The target is a transcriptional regulator with an XRE-family HTH domain, from Hyphomicrobiales.

Target sequence (residues written without a prefix): MLQANQIRAARALLNWSQSELVEKTGLSLTTVRRMEDEKIGPERSSAGNVATVTKVLEEAGILFLEAGHAIEGGPGVRMVK

Starting antibody Fv (heavy chain H:, light chain L:, each numbered sequentially): VH: EVQLQESGPSLVKPSQTLSLTCSVTGDSVSSNDWSWIRKFPGNKLEYMGYISVTGKTYYHPSLKSRISITRDTSKNQYYLQLNSVTTEDTATYYCASHDGEVWGAGTTVTVSS VL: DIVLTQSPATLSVTPGDSVSLSCRASQSVGWALHWYQQKSHESPRLLIKYADILVSGIPSRFSGSGSGTDFTLSINSVETEDFGMYFCQQDDSRPHTFGGGTKLEIK

Structure prediction before any mutation:
Amino acid sequence: MLQANQIRAARALLNWSQSELVEKTGLSLTTVRRMEDEKIGPERSSAGNVATVTKVLEEAGILFLEAGHAIEGGPGVRMVK
Amino acid sequence: EVQLQESGPSLVKPSQTLSLTCSVTGDSVSSNDWSWIRKFPGNKLEYMGYISVTGKTYYHPSLKSRISITRDTSKNQYYLQLNSVTTEDTATYYCASHDGEVWGAGTTVTVSS
Amino acid sequence: DIVLTQSPATLSVTPGDSVSLSCRASQSVGWALHWYQQKSHESPRLLIKYADILVSGIPSRFSGSGSGTDFTLSINSVETEDFGMYFCQQDDSRPHTFGGGTKLEIK
């Protein structure tokens, strides 16, 4: 499941603002802010909205990783746990 | 602190255009999504529509042919225009942030001959 | 359009009572259900967002529960300032819709 901090990290790797994510996804700023909010997160968003954000970020070159999963790719960062 | 204040006429004649202004302070009108909501006599609320940070608008389907929501960044305001009003448009009109956390005080509009 | 049905329409209670207000959606809205209070001559005030997240500044006697189609707003030990109208609202699907409201009044 995509997490709020993964969305923020993906934007940071791409050097995108929230407004740029809004522009690329066609979602509202309210929706993007809610997905990136630690208390709400993408789990409280519709599956369609989460899929749209995921697709946009993956098409821009982001690889989302499950915990413990290793795939070759460019420089990145990961939480220890 | 973000504050919203509605302004406009309190009485509009049938078939005319209702025009309301929401003045935004404490935030830029271009930095958020902003809504219009109305409350009919009898306590029924209707989400009329909103304008997003990109300027894109979303309208209730029953209003789509006669509603317009616009904004003016230089005045830090956004607007409601509702064409061809009838007595059924009599309501209290609110501007609000799209997330519902900030509301104006509301303005009551009566549509009457 | 998603119809939100609130029950009961009116709830008469004595201060100190604990109450629950129901909101049922005609189809699933997931977690995208929000609760508002509106007192006479005031604008709506957001109490609970996303079914169970208490908004900052709202007293902890308010809580929300549910997901999908069945939602509850609970008030533990009603205070005199709590009387007024309560509305649920969904923003899962356009058009965004409100419930018909529950009036909380003094017995």
């Amino acid at each position: 499941m995509l997490q709020a901090n993964q969305i923020r990290a993906a934007r940071a790797l791409l050097n995108w603002s929230q407004s740029e994510l809004v522009e690329k996804t066609g979602l509202s700023l309210t929706t993007v802010r809610r997905m990136e909010d630690e208390k709400i997160g993408p789990e409280r968003s519709s599956a369609g909205n989460v899929a749209t954000v995921t697709k946009v970020l993956e098409e821009a070159g982001i690889l989302f990783l499950e915990a413990g999963h290793a795939i070759e790719g460019g420089p990145g960062v990961r939480m220890v746990k | 602190e973000v504050q919203l204040q509605e302004s406009g006429p309190s009485l509009v004649k049938p078939s005319q255009t209702l025009s309301l202004t929401c003045s935004v302070t404490g935030d830029s009108v271009s930095s958020n999504d902003w809504s219009w909501i109305r409350k009919f006599p009898g306590n029924k609320l209707e989400y009329m529509g909103y304008i997003s940070v990109t300027g894109k608008t979303y309208y209730h389907p029953s209003l789509k042919s006669r509603i317009s929501i616009t904004r003016d960044t230089s005045k830090n305001q956004y607007y409601l225009q509702l064409n061809s009003v009838t007595t059924e448009d009599t309501a209290t009109y609110y501007c609000a942030s799209h997330d519902g956390e900030v509301w104006g005080a509301g303005t009551t509009v009566t549509v009457s001959s | 359009d998603i119809v939100l049905t609130q029950s009961p329409a009116t709830l008469s209670v004595t201060p100190g009572d604990s109450v629950s207000l129901s909101c049922r959606a005609s189809q699933s809205v997931g977690w995208a259900l929000h609760w508002y209070q509106q007192k006479s001559h005031e604008s709506p005030r957001l109490l609970i967002k996303y079914a169970d997240i208490l908004v900052s500044g709202i007293p902890s006697r308010f809580s929300g529960s549910g997901s999908g189609t069945d939602f509850t707003l609970s008030i533990n030990s009603v205070e005199t300032e709590d009387f007024g109208m309560y509305f649920c609202q969904q923003d899962d699907s356009r058009p965004h819709t409100f419930g018909g409201g529950t009036k909380l009044e003094i017995k």

All structures and binding outcomes here were computed, and none was measured.

## Candidate 1

The starting Fv, as the working design, received two swaps: Y to F at position H:58 and D to V at position L:91. H:Y58 had only grazed G26, while L:D91 formed a salt bridge with R34. The predicted effect was negative. The complex could not be modelled reliably, perhaps because valine cannot pair with the charge of R34.

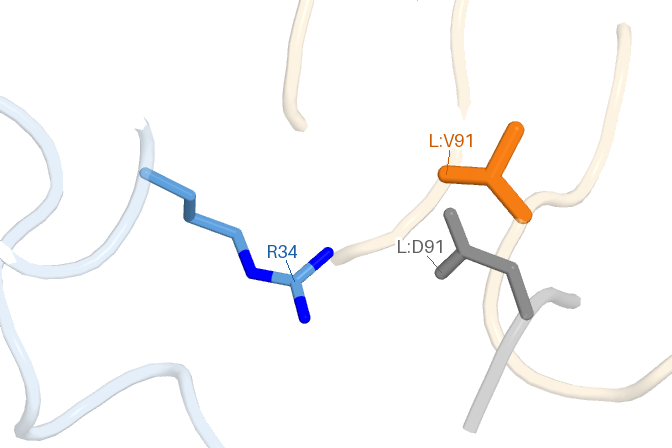
D to V at position L:91 beside R34, with the old side chain gray, the new one orange and the target blue. Throughout, dashed lines are the polar contacts of just the one model drawn; only those that persist from model to model count as bonds in the text.

## Candidate 2

The swaps were V to Y at position H:53, which rested against L29, and H to S at position H:98, which rested against T30. The calculation disfavored the pair. The binder's placement was uncertain, so crowding by the tyrosine and lost packing at T30 were only possible causes.

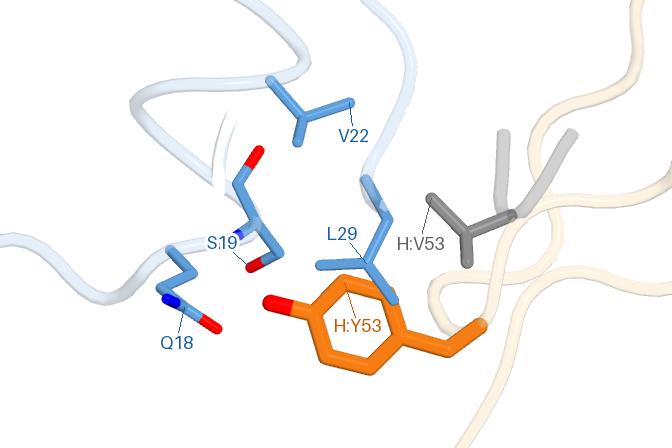
V to Y at position H:53, with Q18, S19, V22 and L29.

## Candidate 3

D to W at position H:33 was paired with Y to H at position L:50. H:D33, in CDR-H1, hydrogen-bonded to the backbone of L29 and T30. L:Y50, in CDR-L2, lay against R34, I40 and R44, with a backbone hydrogen bond to R44. The pair was predicted to be harmful, and no dependable binding mode emerged. Tryptophan probably could not replace a small hydrogen-bond acceptor so close to the target backbone.

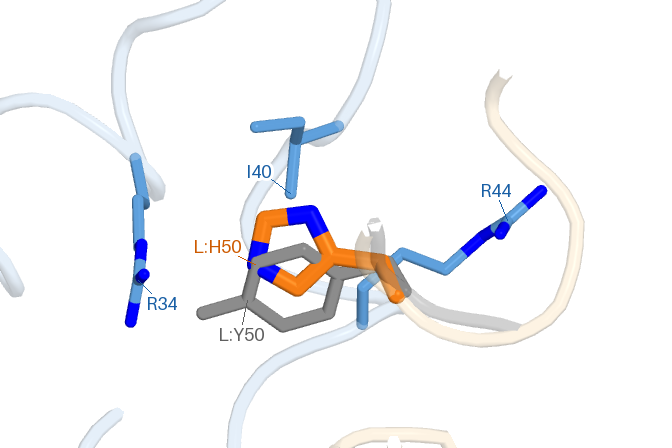
Y to H at position L:50, overlaid on the earlier pose, with R34, I40 and R44.

## Candidate 4

This candidate combined V to L at position H:53, Y to F at position L:50 and D to Y at position L:52. The first two sites touched L29 and the R34/I40/R44 patch, respectively, and L:D52 formed a salt bridge with R44. The predicted effect was negative. With the pose unresolved, loss of the charge facing R44 was a plausible cause, as the other swaps were conservative.

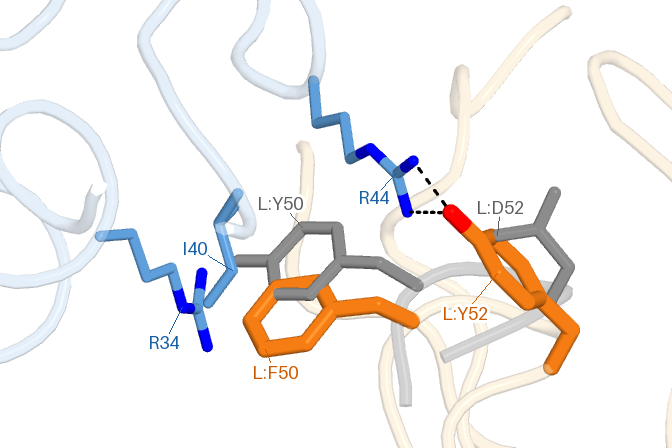
Y to F at position L:50 and D to Y at position L:52, with R34, I40 and R44.

## Candidate 5

Two aspartates were replaced: D to Y at position H:33, the backbone partner of L29 and T30, and D to R at position L:52, the partner of R44. The calculation disfavored the result and gave no trustworthy complex. Arginine may have repelled R44, and tyrosine may have been too large near L29.

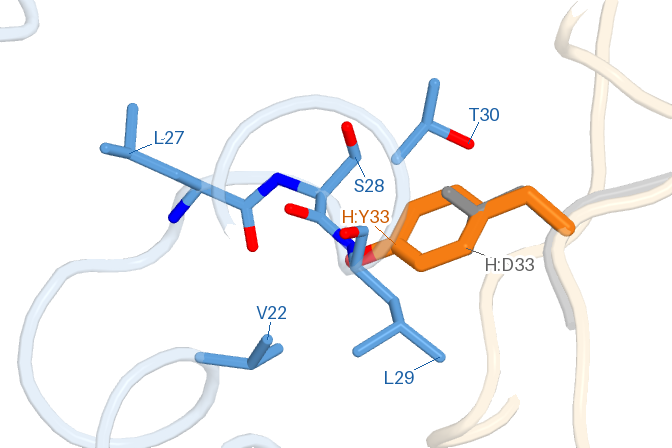
D to Y at position H:33, overlaid on the earlier pose, with V22 and L27 through T30.

## Candidate 6

D to L at position H:99, a CDR-H3 contact with T30, came with Y to R at position L:50, which faced R34, I40 and R44. Together they were predicted to be harmful. The docking was uncertain, but adding positive charge between target arginines seemed a likely liability.

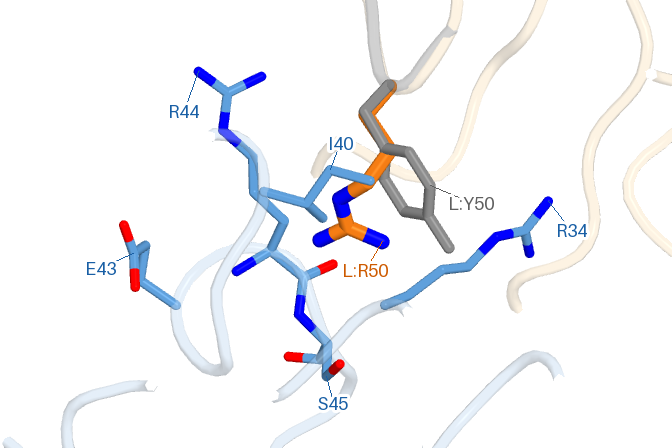
Y to R at position L:50, overlaid on the earlier pose, with R34, I40 and E43 through S45.

## Candidate 7

The swaps were D to Y at position H:99, Y to H at position L:50 and D to P at position L:52. They altered the contact with T30, the packing around I40 and the salt bridge to R44, respectively. The predicted effect was negative, and the new contacts could not be read reliably. Proline lacks the charge to pair with R44 and might also have distorted CDR-L2.

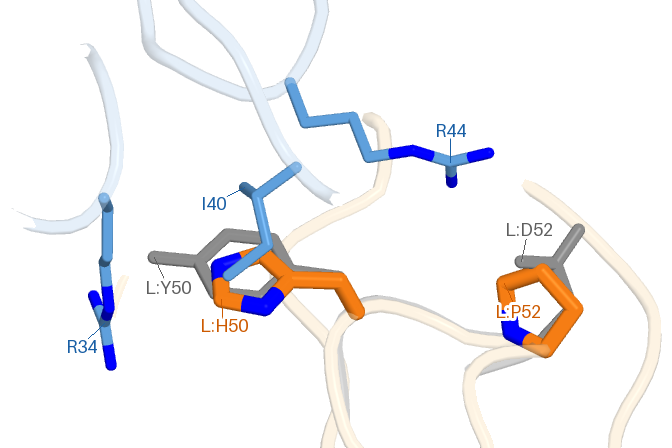
Y to H at position L:50 and D to P at position L:52, with R34, I40 and R44.

## Candidate 8

Y to Q at position H:50 joined Y to R at position L:50 and D to P at position L:92. H:Y50 leaned on S28, L:Y50 covered the R34/I40/R44 patch, and L:D92 brushed S46. This set was disfavored by the calculation. No clear pose was found, and repulsion at L:50 could not be separated from the other changes.

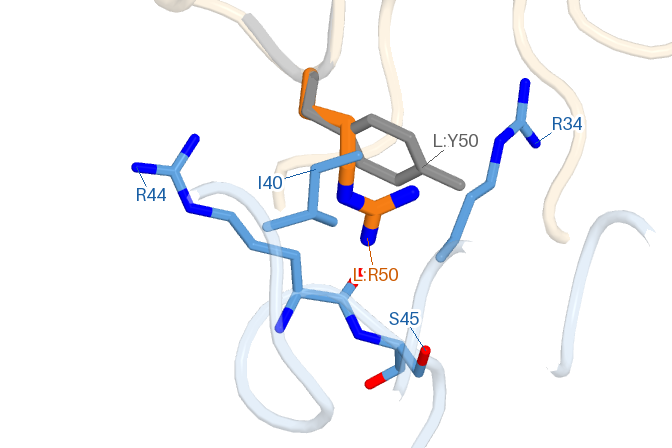
Y to R at position L:50, overlaid on the earlier pose, with R34, I40, R44 and S45.

## Candidate 9

The light chain took Y to K at position L:50, beside R34, I40 and R44, and D to N at position L:92, in marginal contact with S46. The swaps were predicted to be harmful and left the binding mode in doubt. Both made the chain more positive, probably a poor match for this basic surface.

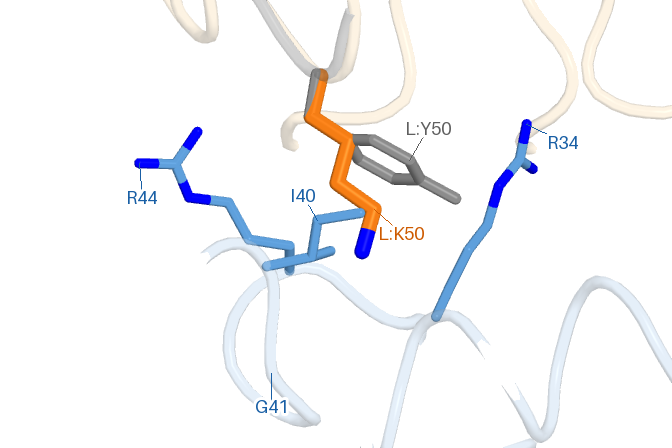
Y to K at position L:50, overlaid on the earlier pose, with R34, I40, G41 and R44.

## Candidate 10

The heavy chain took S to N at position H:31, V to N at position H:53 and K to R at position H:56. H:S31 made a backbone hydrogen bond to R33, H:V53 touched L29, and H:K56 had no consistent partner. The predicted effect was strongly positive, and this became the working design.

Both asparagines kept their predecessors' contacts. H:R56 lightly reached V22, G26 and L27, and L:K49 gained contact with I40. Arginine's longer reach may have helped, but these modest changes did not fully explain so large a gain.

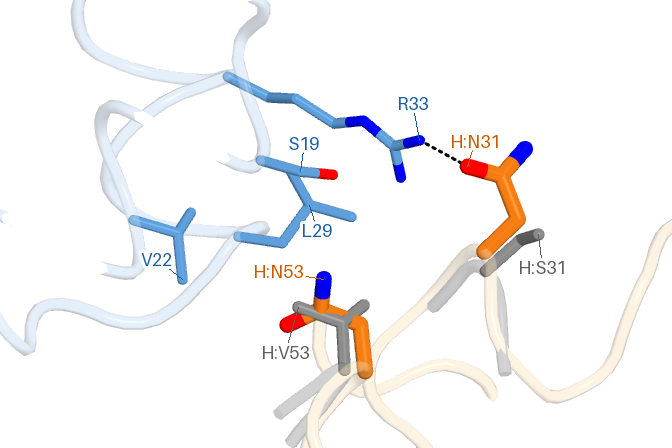
V to N at position H:53 and S to N at position H:31, with S19, V22, L29 and R33.

## Candidate 11

The swaps were D to W at position H:33, Y to E at position L:50 and D to W at position L:91. In the working design, H:D33 hydrogen-bonded to T30 and the L29/T30 backbone. L:Y50 hydrogen-bonded to R34 alongside its other contacts, and L:D91 paired with R34. The calculation strongly disfavored the combination and could not settle on a pose. Replacing compact acids with bulky rings likely disrupted both chains' polar contacts, leaving the glutamate's effect unknown.

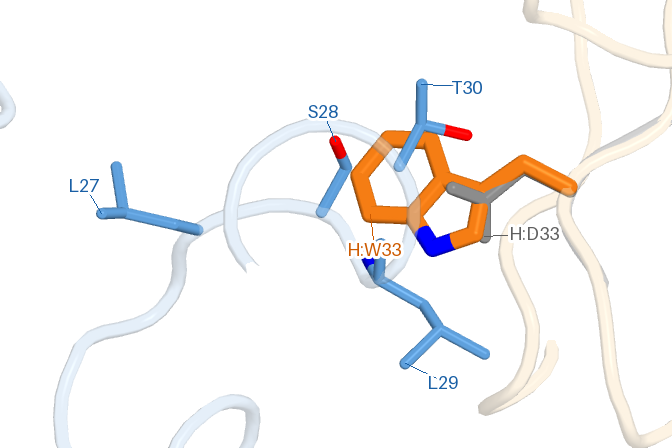
D to W at position H:33, overlaid on the earlier pose, with L27 through T30.

## Candidate 12

This candidate carried S to G at position H:52, T to I at position H:54 and Y to E at position L:50. H:S52 had no regular contact, H:T54 grazed V22, and L:Y50 engaged R34, I40 and R44. The set was predicted to be helpful, and all three swaps entered the working design.

H:I54 nestled against V22 and E23, while H:G52 made no steady contact. L:E50 formed a salt bridge with R34 and kept the I40 contact and the backbone bond to R44. L:H34 gained a hydrogen bond to R34, though L:K49 lost I40 and L:I53 lost R44. Better charge pairing and added nonpolar contact plausibly outweighed those losses. The result also suggested that the tryptophans had been the problem in candidate 11.

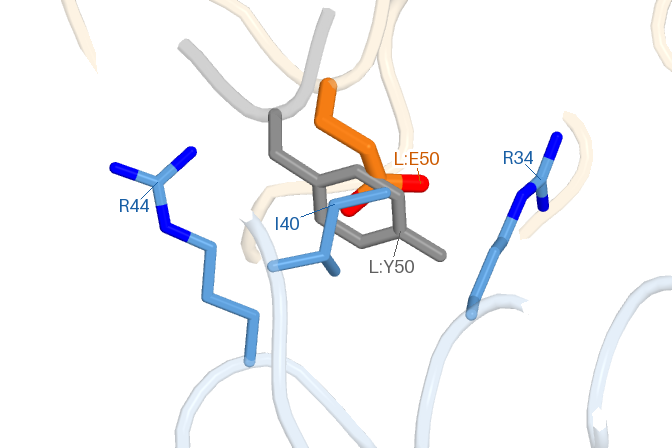
Y to E at position L:50, with R34, I40 and R44.

## Candidate 13

Two side chains were shortened: D to S at position H:33, which held L29 and T30, and I to G at position H:54, which covered V22 and E23. The predicted effect was strongly negative. H:S33 only skimmed L29, and H:G54 had no lasting contact. A new hydrogen bond from H:H98 to T30 apparently could not compensate. Small size alone did not seem sufficient at H:33.

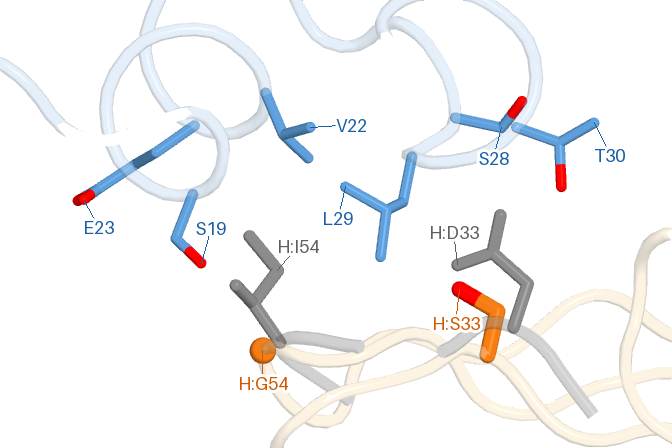
D to S at position H:33 and I to G at position H:54, with S19, V22, E23 and S28 through T30.

## Candidate 14

CDR-H2 received N to Q at position H:53 and R to I at position H:56. In the working design, H:N53 hydrogen-bonded to S19 and touched L29, while H:R56 bonded to the V22/E23 backbone and lay on G26. The pair was predicted to be very harmful.

H:Q53 retained its partners, but H:I56 lost hold of the target and H:I54 slipped off V22 and E23. Arginine can donate hydrogen bonds to backbone carbonyls at a helix end, so its loss probably loosened the loop, although glutamine could also have shifted it.

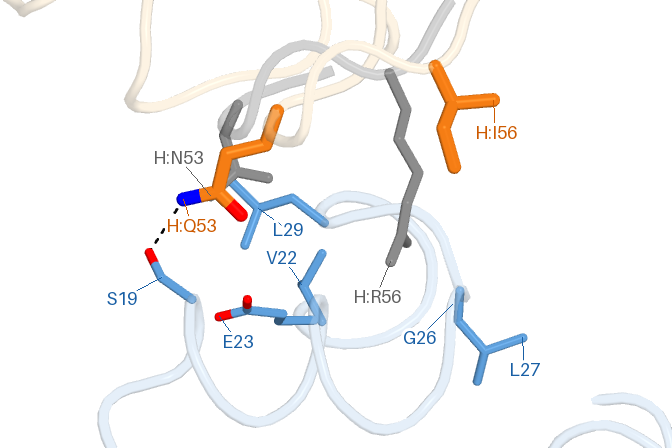
N to Q at position H:53 and R to I at position H:56, with S19, V22, E23, G26, L27 and L29.

## Candidate 15

The swaps were D to Q at position H:33, N to D at position H:53 and D to E at position L:91. The old residues bonded to L29/T30, S19 and R34, respectively. The calculation strongly disfavored them and yielded no credible arrangement. All stayed polar, which suggested that exact length or charge mattered at one or more sites.

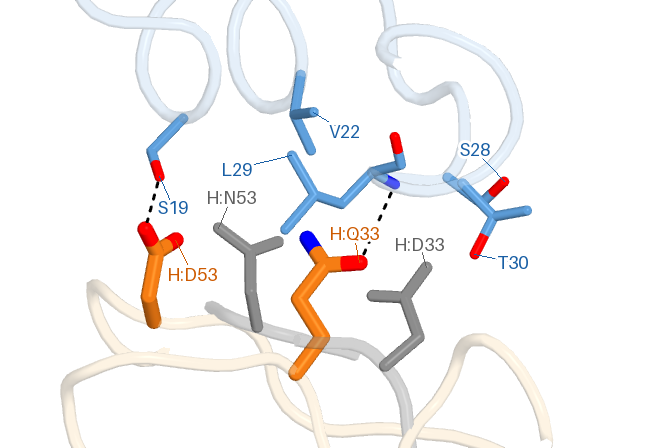
D to Q at position H:33 and N to D at position H:53, with S19, V22 and S28 through T30.

## Candidate 16

D to V at position H:33 accompanied R to K at position H:56 and D to T at position H:99. H:D33 and H:R56 bonded to the target backbone at L29/T30 and V22/E23, while H:D99 lightly touched T30 and R34. The predicted effect was strongly negative, with no reliable complex to inspect. Valine's side chain cannot accept hydrogen bonds, and lysine may have been a poorer donor than arginine here.

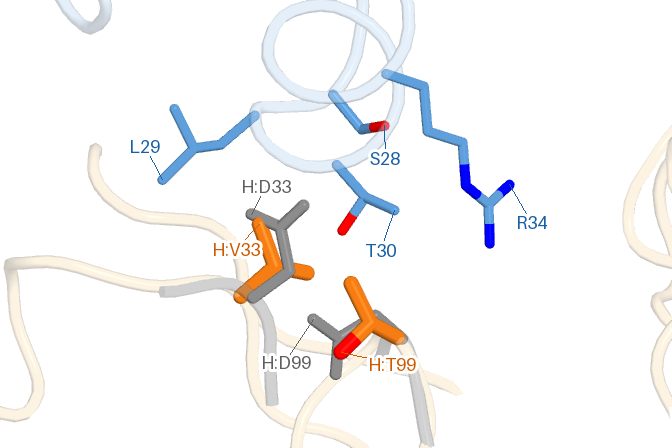
D to V at position H:33 and D to T at position H:99, overlaid on the earlier pose, with S28 through T30 and R34.

## Candidate 17

H to D at position H:98, which rested on T30, was combined with D to M at position L:92, which had no steady partner. The pair was favored by the calculation and joined the working design. H:D98 only grazed T30, and L:M92 just reached S46. These faint contacts did not explain the gain.

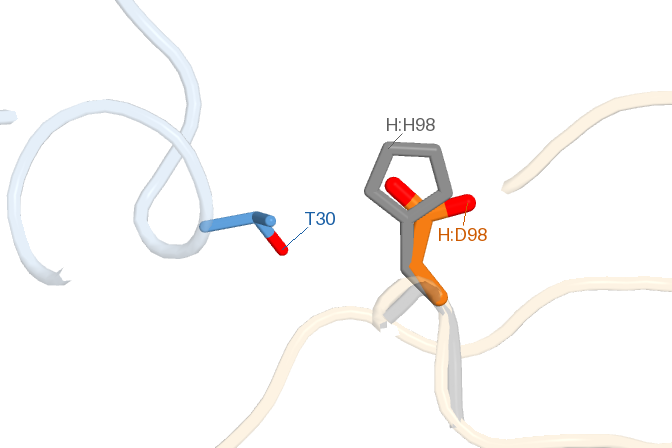
H to D at position H:98, with T30.

## What the predictions favored

Candidate 17 was the best overall, with a confidently modelled interface and much better predicted binding than the start. It carried the swaps from candidates 10, 12 and 17.

Final design: VH: EVQLQESGPSLVKPSQTLSLTCSVTGDSVSNNDWSWIRKFPGNKLEYMGYIGNIGRTYYHPSLKSRISITRDTSKNQYYLQLNSVTTEDTATYYCASDDGEVWGAGTTVTVSS VL: DIVLTQSPATLSVTPGDSVSLSCRASQSVGWALHWYQQKSHESPRLLIKEADILVSGIPSRFSGSGSGTDFTLSINSVETEDFGMYFCQQDMSRPHTFGGGTKLEIK

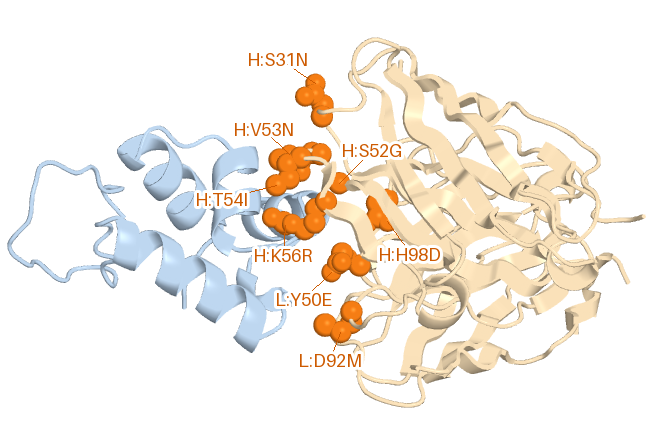
The final complex, with the target pale blue, the binder pale orange and side chains that differ from the start as orange spheres.

No swap was tried alone, so the preferences for individual positions are inferences.

On the light chain, the predictions favored acids facing the target's arginines: L:E50 and L:D91 at R34, and L:D52 at R44. L:H34 added a hydrogen bond to R34, and nonpolar support came from L:W31 against R44 and L:I53 against K39 and I40.

On the heavy chain, they favored a short acid, H:D33, bonding to T30 and the L29/T30 backbone, with H:N32 and the backbone of H:N31 holding R33. CDR-H2 did best with a compact amide at H:53 for S19 and L29, a branched hydrophobe at H:54 for V22 and E23, and arginine at H:56 reaching the backbone around G26.

The predictions argued against positive charge at L:50, against stripping the side chain from H:54 or the arginine from H:56, and against replacing H:D33, L:D52 or L:D91. Every candidate that altered one of those aspartates was disfavored.